# Shaping a minibinder against a LeuA allosteric domain

The target is a protein from a Chloroflexota bacterium that contains the allosteric (dimerisation) domain of 2-isopropylmalate synthase, LeuA. Its binding site combines an exposed β-strand edge with neighbouring helices and loops that carry both hydrophobic and charged side chains.

Target sequence: MTLSQPDTDPTAAPGLSIERWSATSGSERGSRASLVLHGGGHRWRAHADGNGAVDALMRAVDDALAPLLGEGISLATYDVHASGPGHEATASVSLSIRPRGDADGPLYPGRFESENVLEASVGAYVDAVNALLLDTGIDIAAAVPSPGETDRHETDPENRSGAKDRIMSAYNH

Starting binder, 81 residues: NDEEDEIELEFLNLALFLIGSFAYRNNAESLEFAEEESNDKYVIYVYIIRLKDGTLYQAYIKYDKEDKSLRLVIYEEPKKR

In silico complex, binder last:
Amino acid sequence: MTLSQPDTDPTAAPGLSIERWSATSGSERGSRASLVLHGGGHRWRAHADGNGAVDALMRAVDDALAPLLGEGISLATYDVHASGPGHEATASVSLSIRPRGDADGPLYPGRFESENVLEASVGAYVDAVNALLLDTGIDIAAAVPSPGETDRHETDPENRSGAKDRIMSAYNH
Amino acid sequence: NDEEDEIELEFLNLALFLIGSFAYRNNAESLEFAEEESNDKYVIYVYIIRLKDGTLYQAYIKYDKEDKSLRLVIYEEPKKR
Repeated sequence: MTLSQPDTDPTAAPGLSIERWSATSGSERGSRASLVLHGGGHRWRAHADGNGAVDALMRAVDDALAPLLGEGISLATYDVHASGPGHEATASVSLSIRPRGDADGPLYPGRFESENVLEASVGAYVDAVNALLLDTGIDIAAAVPSPGETDRHETDPENRSGAKDRIMSAYNH
Repeated sequence: NDEEDEIELEFLNLALFLIGSFAYRNNAESLEFAEEESNDKYVIYVYIIRLKDGTLYQAYIKYDKEDKSLRLVIYEEPKKR
């Protein structure tokens, strides 16, 4: 396909944006998230389970970008400010990430504001990933998005273990 | 009044939900309540998240009753010298 080969433009705004996100939760079960990112001429898609919608959304980002980010990323700080009267509080999220396995490396900041704290959180996360990609020079246009997860794990309980109990413990103080 | 109490409860429940999500994402070994400070202007809660490798995070929650705002900050505790 020679017609779609992009010109390299050093001034082009690189990066990923969230095209779609969703998260669902029910009583007595964790959350499931669905995510579509757009960037580099690709759509990056994933679904993930987590304990809590923020966890599920951030896991979906990790899964969608696994080809780019290797061992993944860890969340080093998470700062949420929510305010506003009535039903529609505005949330501002600032966070920082670090590539997993690079404990002495730089932190990459991300920020996002939304009337929905889930959107603010995953938006800030993707914003931080964009900072990481820019600094490390990873070319998202050259990457091939993962077609999906391997069937290697089947909703591995390792990541769900104890979270519900820990939340209940927090409420009982 | 009831509406103001409901807003406070919703923000505090949100903070605890987010703390739980953070703890789970990091495969925390424990999440423990550490501190409360409350008066007519604000309420502060502090939780400690312990990871299996010994890393500690502090989760600081402040609800400001005067402006009806929530601040949640989770950060790695400074190591003792």

The binder lays its first helix across this site and pairs its fourth strand with the target's strand edge. All structures and all gains or losses in binding here are computed predictions, none checked by experiment. Each mutant is made from the baseline, the best design so far, and compared with it.

## 1. Arg71Glu

The binder's Arg71, on the fourth strand, forms a salt bridge with target Asp79 and rests against His81. What happens when Arg71Glu reverses its charge?

Predicted affinity decreases. The model cannot place the mutant reliably, plausibly because glutamate repels Asp79.

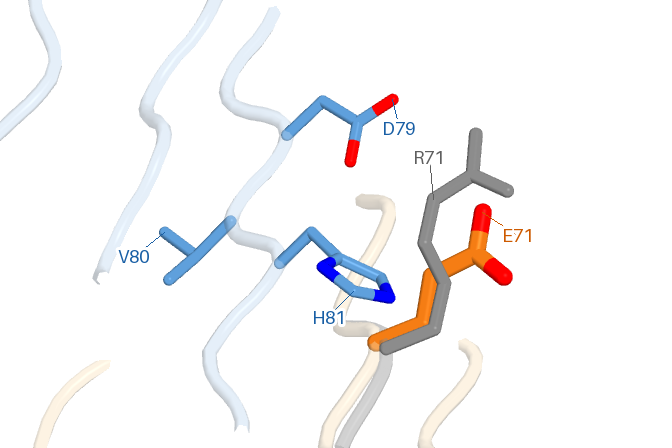
Arg71Glu near target Asp79, Val80 and His81, with the old side chain gray, the new one orange and target residues blue. In every panel, a dashed line is a polar contact in that particular model; the text follows the consensus of the predictions, so the two can differ.

## 2. Arg25Tyr/Tyr75Phe

In the binder's helix, Arg25 touches target Met58, pairs with Asp62 and hydrogen-bonds to Tyr125, but lies near the target's like-charged Arg100. On the fourth strand, Tyr75 grazes target Ala76. How does Arg25Tyr/Tyr75Phe fare?

It comes out ahead in the prediction and becomes the baseline. Tyr25 hydrogen-bonds to target Asp62 and Tyr125 and nestles against Asp55, Met58, Arg59 and Leu75, while binder Phe75 stays peripheral. Broader packing without charge repulsion may explain the gain, though neither substitution is tested alone.

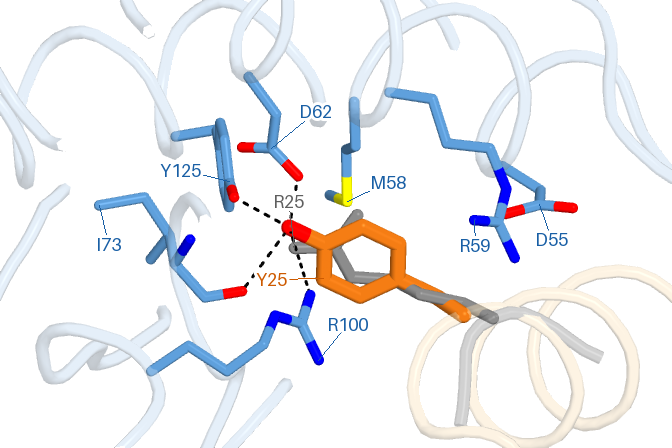
Arg25Tyr among target Asp55, Met58, Arg59, Asp62, Arg100 and Tyr125.

## 3. Arg71Tyr

Binder Arg71 still contacts target Asp79 and His81. What does a neutral ring, Arg71Tyr, do here?

Predicted affinity holds about level, and the baseline stays. Tyr71 touches and hydrogen-bonds to His81, which may offset the lost salt bridge.

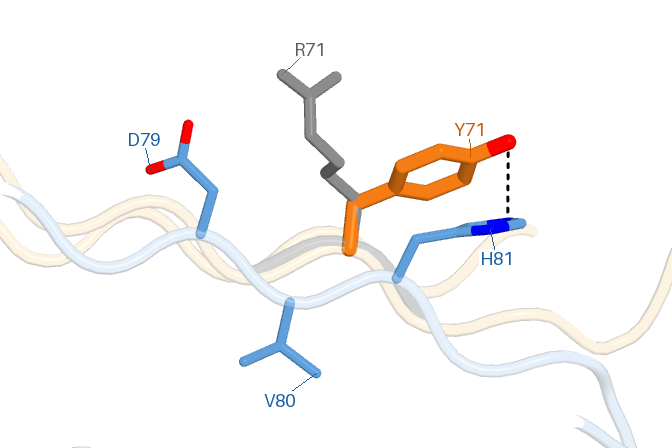
Arg71Tyr beside target Asp79, Val80 and His81.

## 4. Leu18Ile

Leu18, in the binder's helix, sits against target Tyr78, Val80 and Val117. What follows from switching to its isomer with Leu18Ile?

The substitution is expected to hurt. Ile18 no longer reaches Val117, and binder Leu72 loses contact with Tyr78. Branching closer to the backbone seems to fit this hydrophobic patch less well.

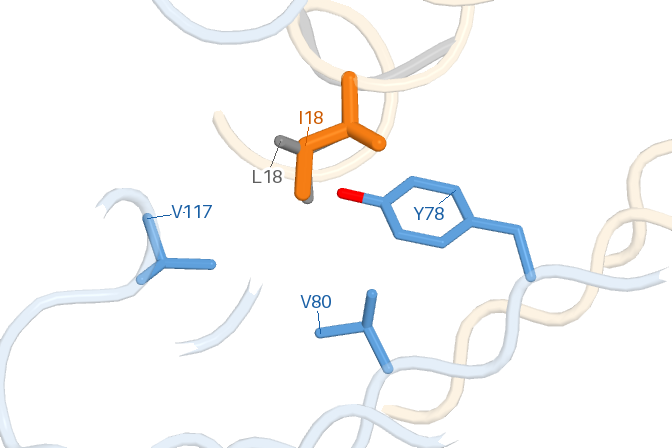
Leu18Ile near target Tyr78, Val80 and Val117, with the old binder laid onto the new pose.

## 5. Lys80Val

The binder's Lys80 lies in a loop and has no lasting contact with the target. Does Lys80Val matter?

The model sees little difference, so lysine stays. Valine finds no steady partner either, as befits a position outside the interface.

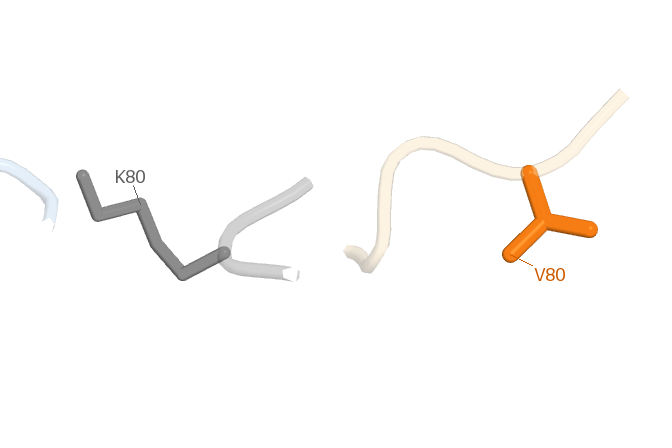
Lys80Val, with the old binder laid onto the new pose and no target residue close enough to draw.

## 6. Tyr24Phe/Tyr25Val

Binder Tyr24 touches target Asn51 and bonds through its backbone to Arg59, while binder Tyr25 lies against a target helix and bonds to Asp62 and Tyr125. What comes of Tyr24Phe/Tyr25Val?

This mutant underperforms in silico. Phe24 adds contacts with target Gly50, Asp55 and Arg59, but Val25 reaches only Asp55. Losing the ring and hydroxyl of Tyr25 is the likely cost, although the two substitutions cannot be separated.

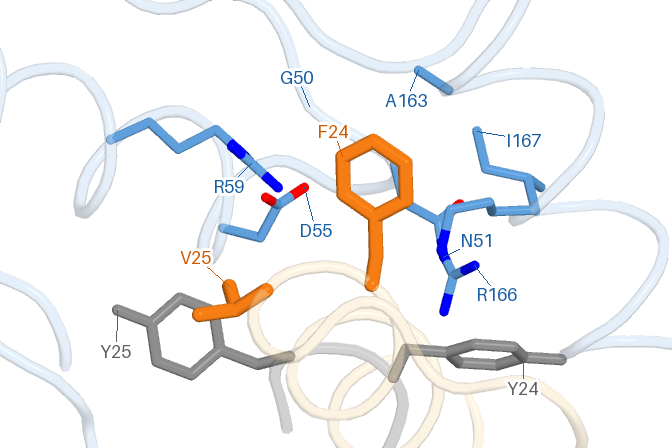
Tyr24Phe/Tyr25Val with target residues including Gly50, Asn51, Asp55 and Arg59.

## 7. Leu70Gln

Leu70, on the binder's fourth strand, pairs backbone to backbone with target Ala82. How does the polar substitution Leu70Gln play out?

The mutant is less likely to bind, by the model. The backbone bond survives, but binder Leu18 trades target Val80 and Val117 for Val54, and binder Phe11 loses target Ser83. Leucine may help position the binder's helix.

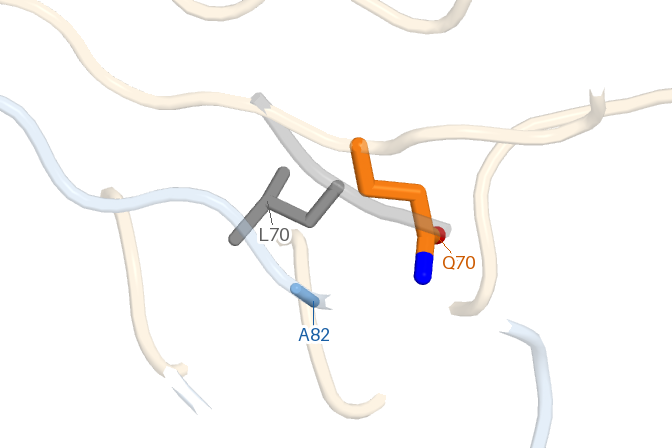
Leu70Gln beside target Ala82.

## 8. Tyr57Thr

From the binder's third strand, Tyr57 leans on target Ala76. What does the smaller side chain of Tyr57Thr bring?

It comes out behind in the prediction. Threonine generally suits strands, but here it makes no steady target contact, probably because it is too short.

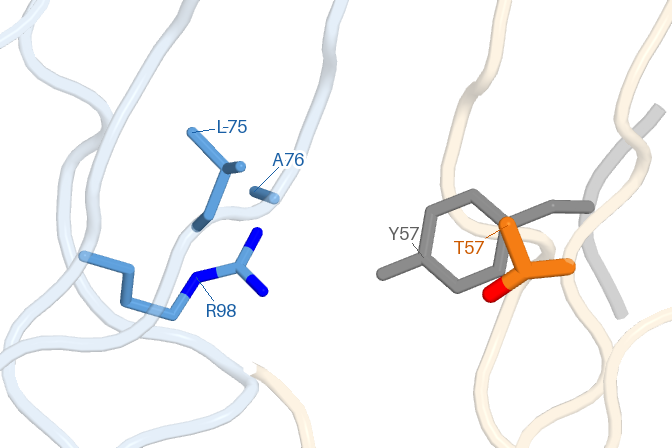
Tyr57Thr near target Leu75, Ala76 and Arg98.

## 9. Leu70Tyr

Binder Leu70 meets target Ala82 through its backbone. What if Leu70Tyr puts a ring there?

Predicted affinity decreases sharply. Tyr70 keeps the bond and presses on Ala82, but binder Phe11 loses both target Ala82 and Ser83. The ring may crowd Phe11 aside, again suggesting that this position influences how the helix sits.

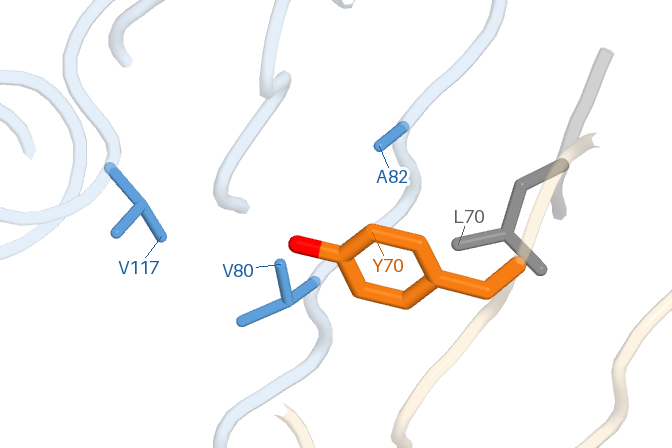
Leu70Tyr near target Val80, Ala82 and Val117.

## 10. Leu72Lys

In the binder's pairing strand, Leu72 lies against target Tyr78 and Val80 and shares a backbone hydrogen bond with the latter. What is the effect of Leu72Lys?

The substitution is expected to hurt badly. No dependable bound arrangement emerges, most likely because burying a charge in this hydrophobic patch is costly.

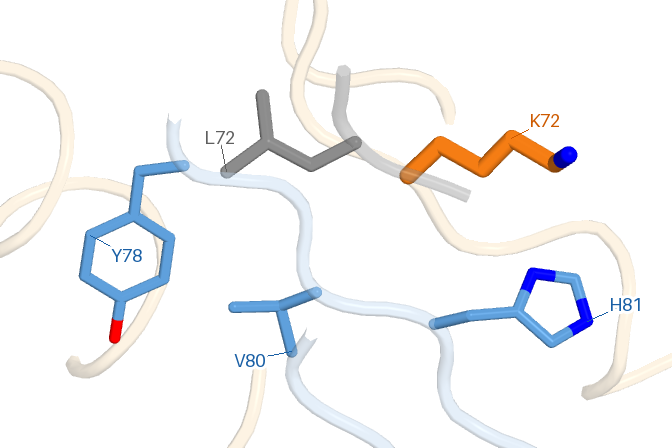
Leu72Lys beside target Tyr78, Val80 and His81.

## 11. Tyr24Ser

Back in the binder's helix, Tyr24 touches target Asn51, with a backbone bond to Arg59. Where does shrinking it with Tyr24Ser lead?

The mutant outperforms the baseline in silico and replaces it. Ser24 keeps both contacts and adds a hydrogen bond to target Asp55. Its short side chain appears to place a hydroxyl where the carboxylate can accept it.

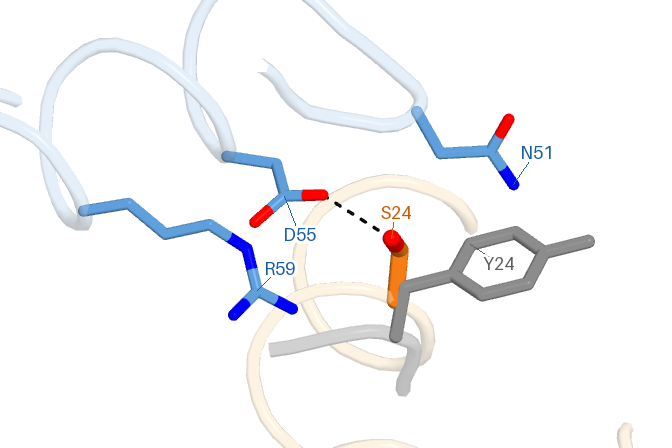
Tyr24Ser among target Asn51, Asp55 and Arg59.

## 12. Glu6Lys/Arg71Lys

Glu6, early in the binder's helix, has no steady target partner, while binder Arg71 engages target Asp79 and His81. How does Glu6Lys/Arg71Lys compare?

By the model, it is less likely to bind. Lys6 makes no lasting contact, and Lys71 touches His81 without forming the salt bridge. Unlike tyrosine, it gains no hydrogen bond in exchange, which may explain the drop, though the charge reversal at position 6 could contribute.

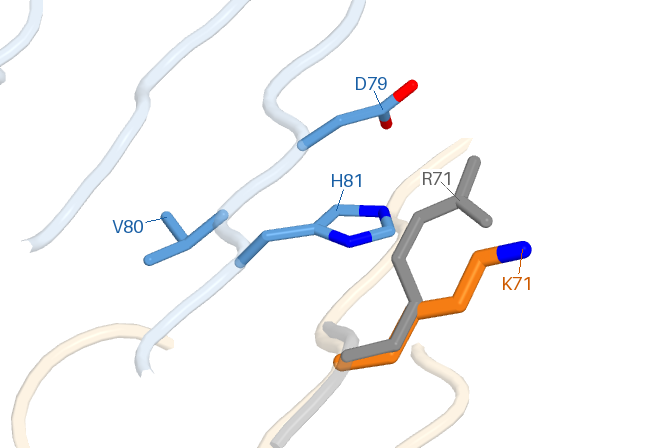
Arg71Lys beside target Asp79, Val80 and His81.

## 13. Ser21Asn

Ser21, in the binder's helix, touches Val54 and Asp55 near the start of a target helix. What changes with Ser21Asn?

Predicted affinity increases, and this mutant becomes the baseline. Asn21 reaches target Gly52 and hydrogen-bonds to the backbone of Ala53, Val54 and Asp55. The first turn of a helix has unpaired NH groups, and asparagine probably caps them.

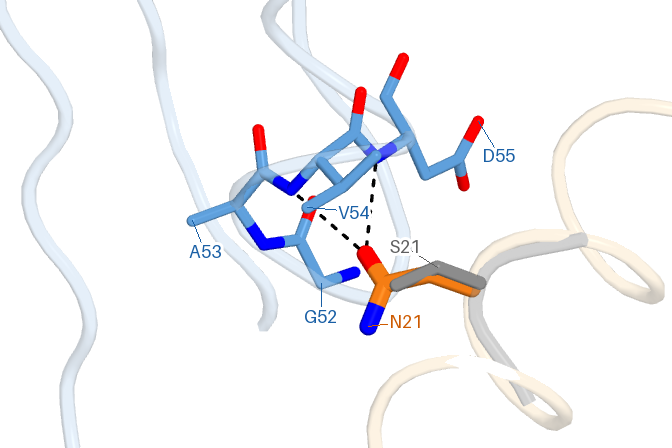
Ser21Asn with target Gly52, Ala53, Val54 and Asp55.

## 14. Ile74Phe/Phe75Tyr

On the binder's fourth strand, Ile74 meets target Tyr78 through both packing and a backbone bond, and Phe75 skims target Ala76 and Thr77. What does Ile74Phe/Phe75Tyr do?

The pair comes out behind in the prediction. Phe74 keeps both interactions, but Tyr75 has no steady contact and binder Leu72 loses Tyr78. The larger ring at 74 may disturb its neighbour's packing, though either substitution could be responsible.

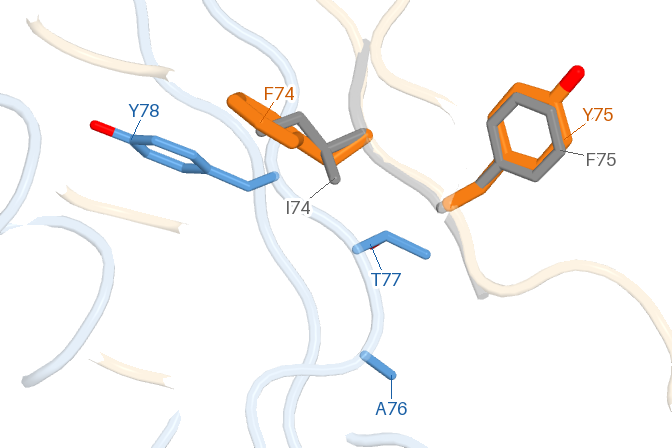
Ile74Phe/Phe75Tyr along target Ala76, Thr77 and Tyr78.

## 15. Arg71Tyr

Binder Arg71 retains its contacts with target Asp79 and His81. How does Arg71Tyr behave now that the baseline carries Asn21 and Ser24?

The prediction is again about even, and arginine stays. Tyr71 hydrogen-bonds to His81 and binder Val73 now touches Asp79, apparently a fair exchange for the salt bridge.

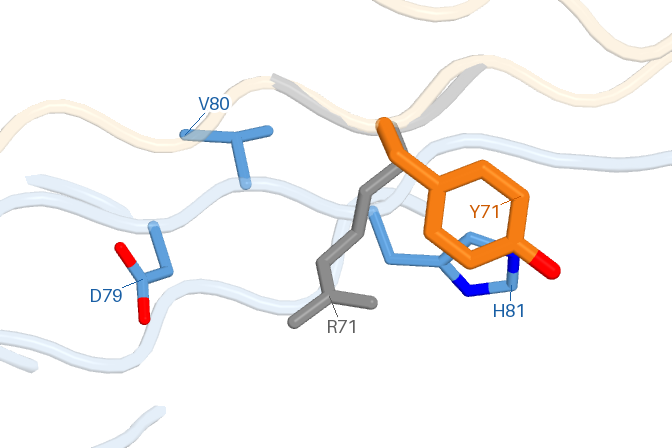
Arg71Tyr near target Asp79, Val80 and His81.

## 16. Asn21Tyr

Binder Asn21 bonds to the backbone of target Ala53, Val54 and Asp55. What results from Asn21Tyr?

The mutant underperforms in silico by a wide margin. Tyr21 touches target Val54 and Met58 but makes none of those bonds, and binder Ser24 loses contact with target Asn51. The ring seems too large to cap the helix.

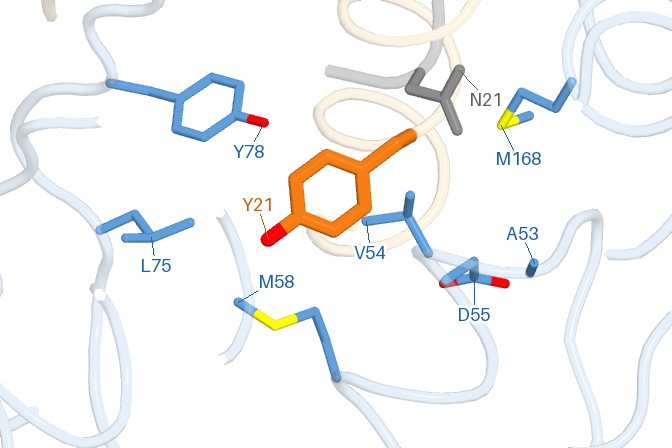
Asn21Tyr with target residues including Ala53, Val54, Asp55 and Met58.

## The best design and what the target favors

The best design is mutant 13, which carries Ser21Asn/Tyr24Ser/Arg25Tyr/Tyr75Phe and comes out far ahead of the starting binder in the prediction.

Its sequence: NDEEDEIELEFLNLALFLIGNFASYNNAESLEFAEEESNDKYVIYVYIIRLKDGTLYQAYIKYDKEDKSLRLVIFEEPKKR

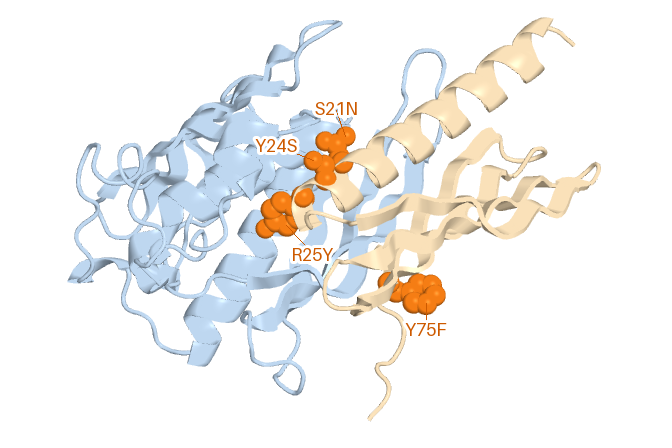
The whole final complex, with the target pale blue, the binder pale orange and side chains that differ from the start as orange spheres.

Along the target's strand edge, the predictions favor backbone pairing from binder positions 70, 72, 74 and 76 to target Ala82, Val80, Tyr78 and Ala76. Hydrophobic side chains support this pairing: binder Leu18, Phe22, Leu72 and Ile74 cover the patch around target Tyr78 and Val80, while binder Leu70 appears to keep Phe11 seated. Binder position 57 does better with tyrosine than threonine, and position 71 accepts arginine or tyrosine.

At the target's helices, the predictions favor neutral hydrogen-bonding side chains of suitable length: asparagine at binder position 21 for the exposed backbone, serine at 24 for target Asp55, and tyrosine at 25 for target Asp62 and Tyr125.

They weigh most heavily against lysine at binder position 72 and a bulky tyrosine at 21 or 70. They also disfavor glutamate at 71, glutamine at 70 and isoleucine at 18.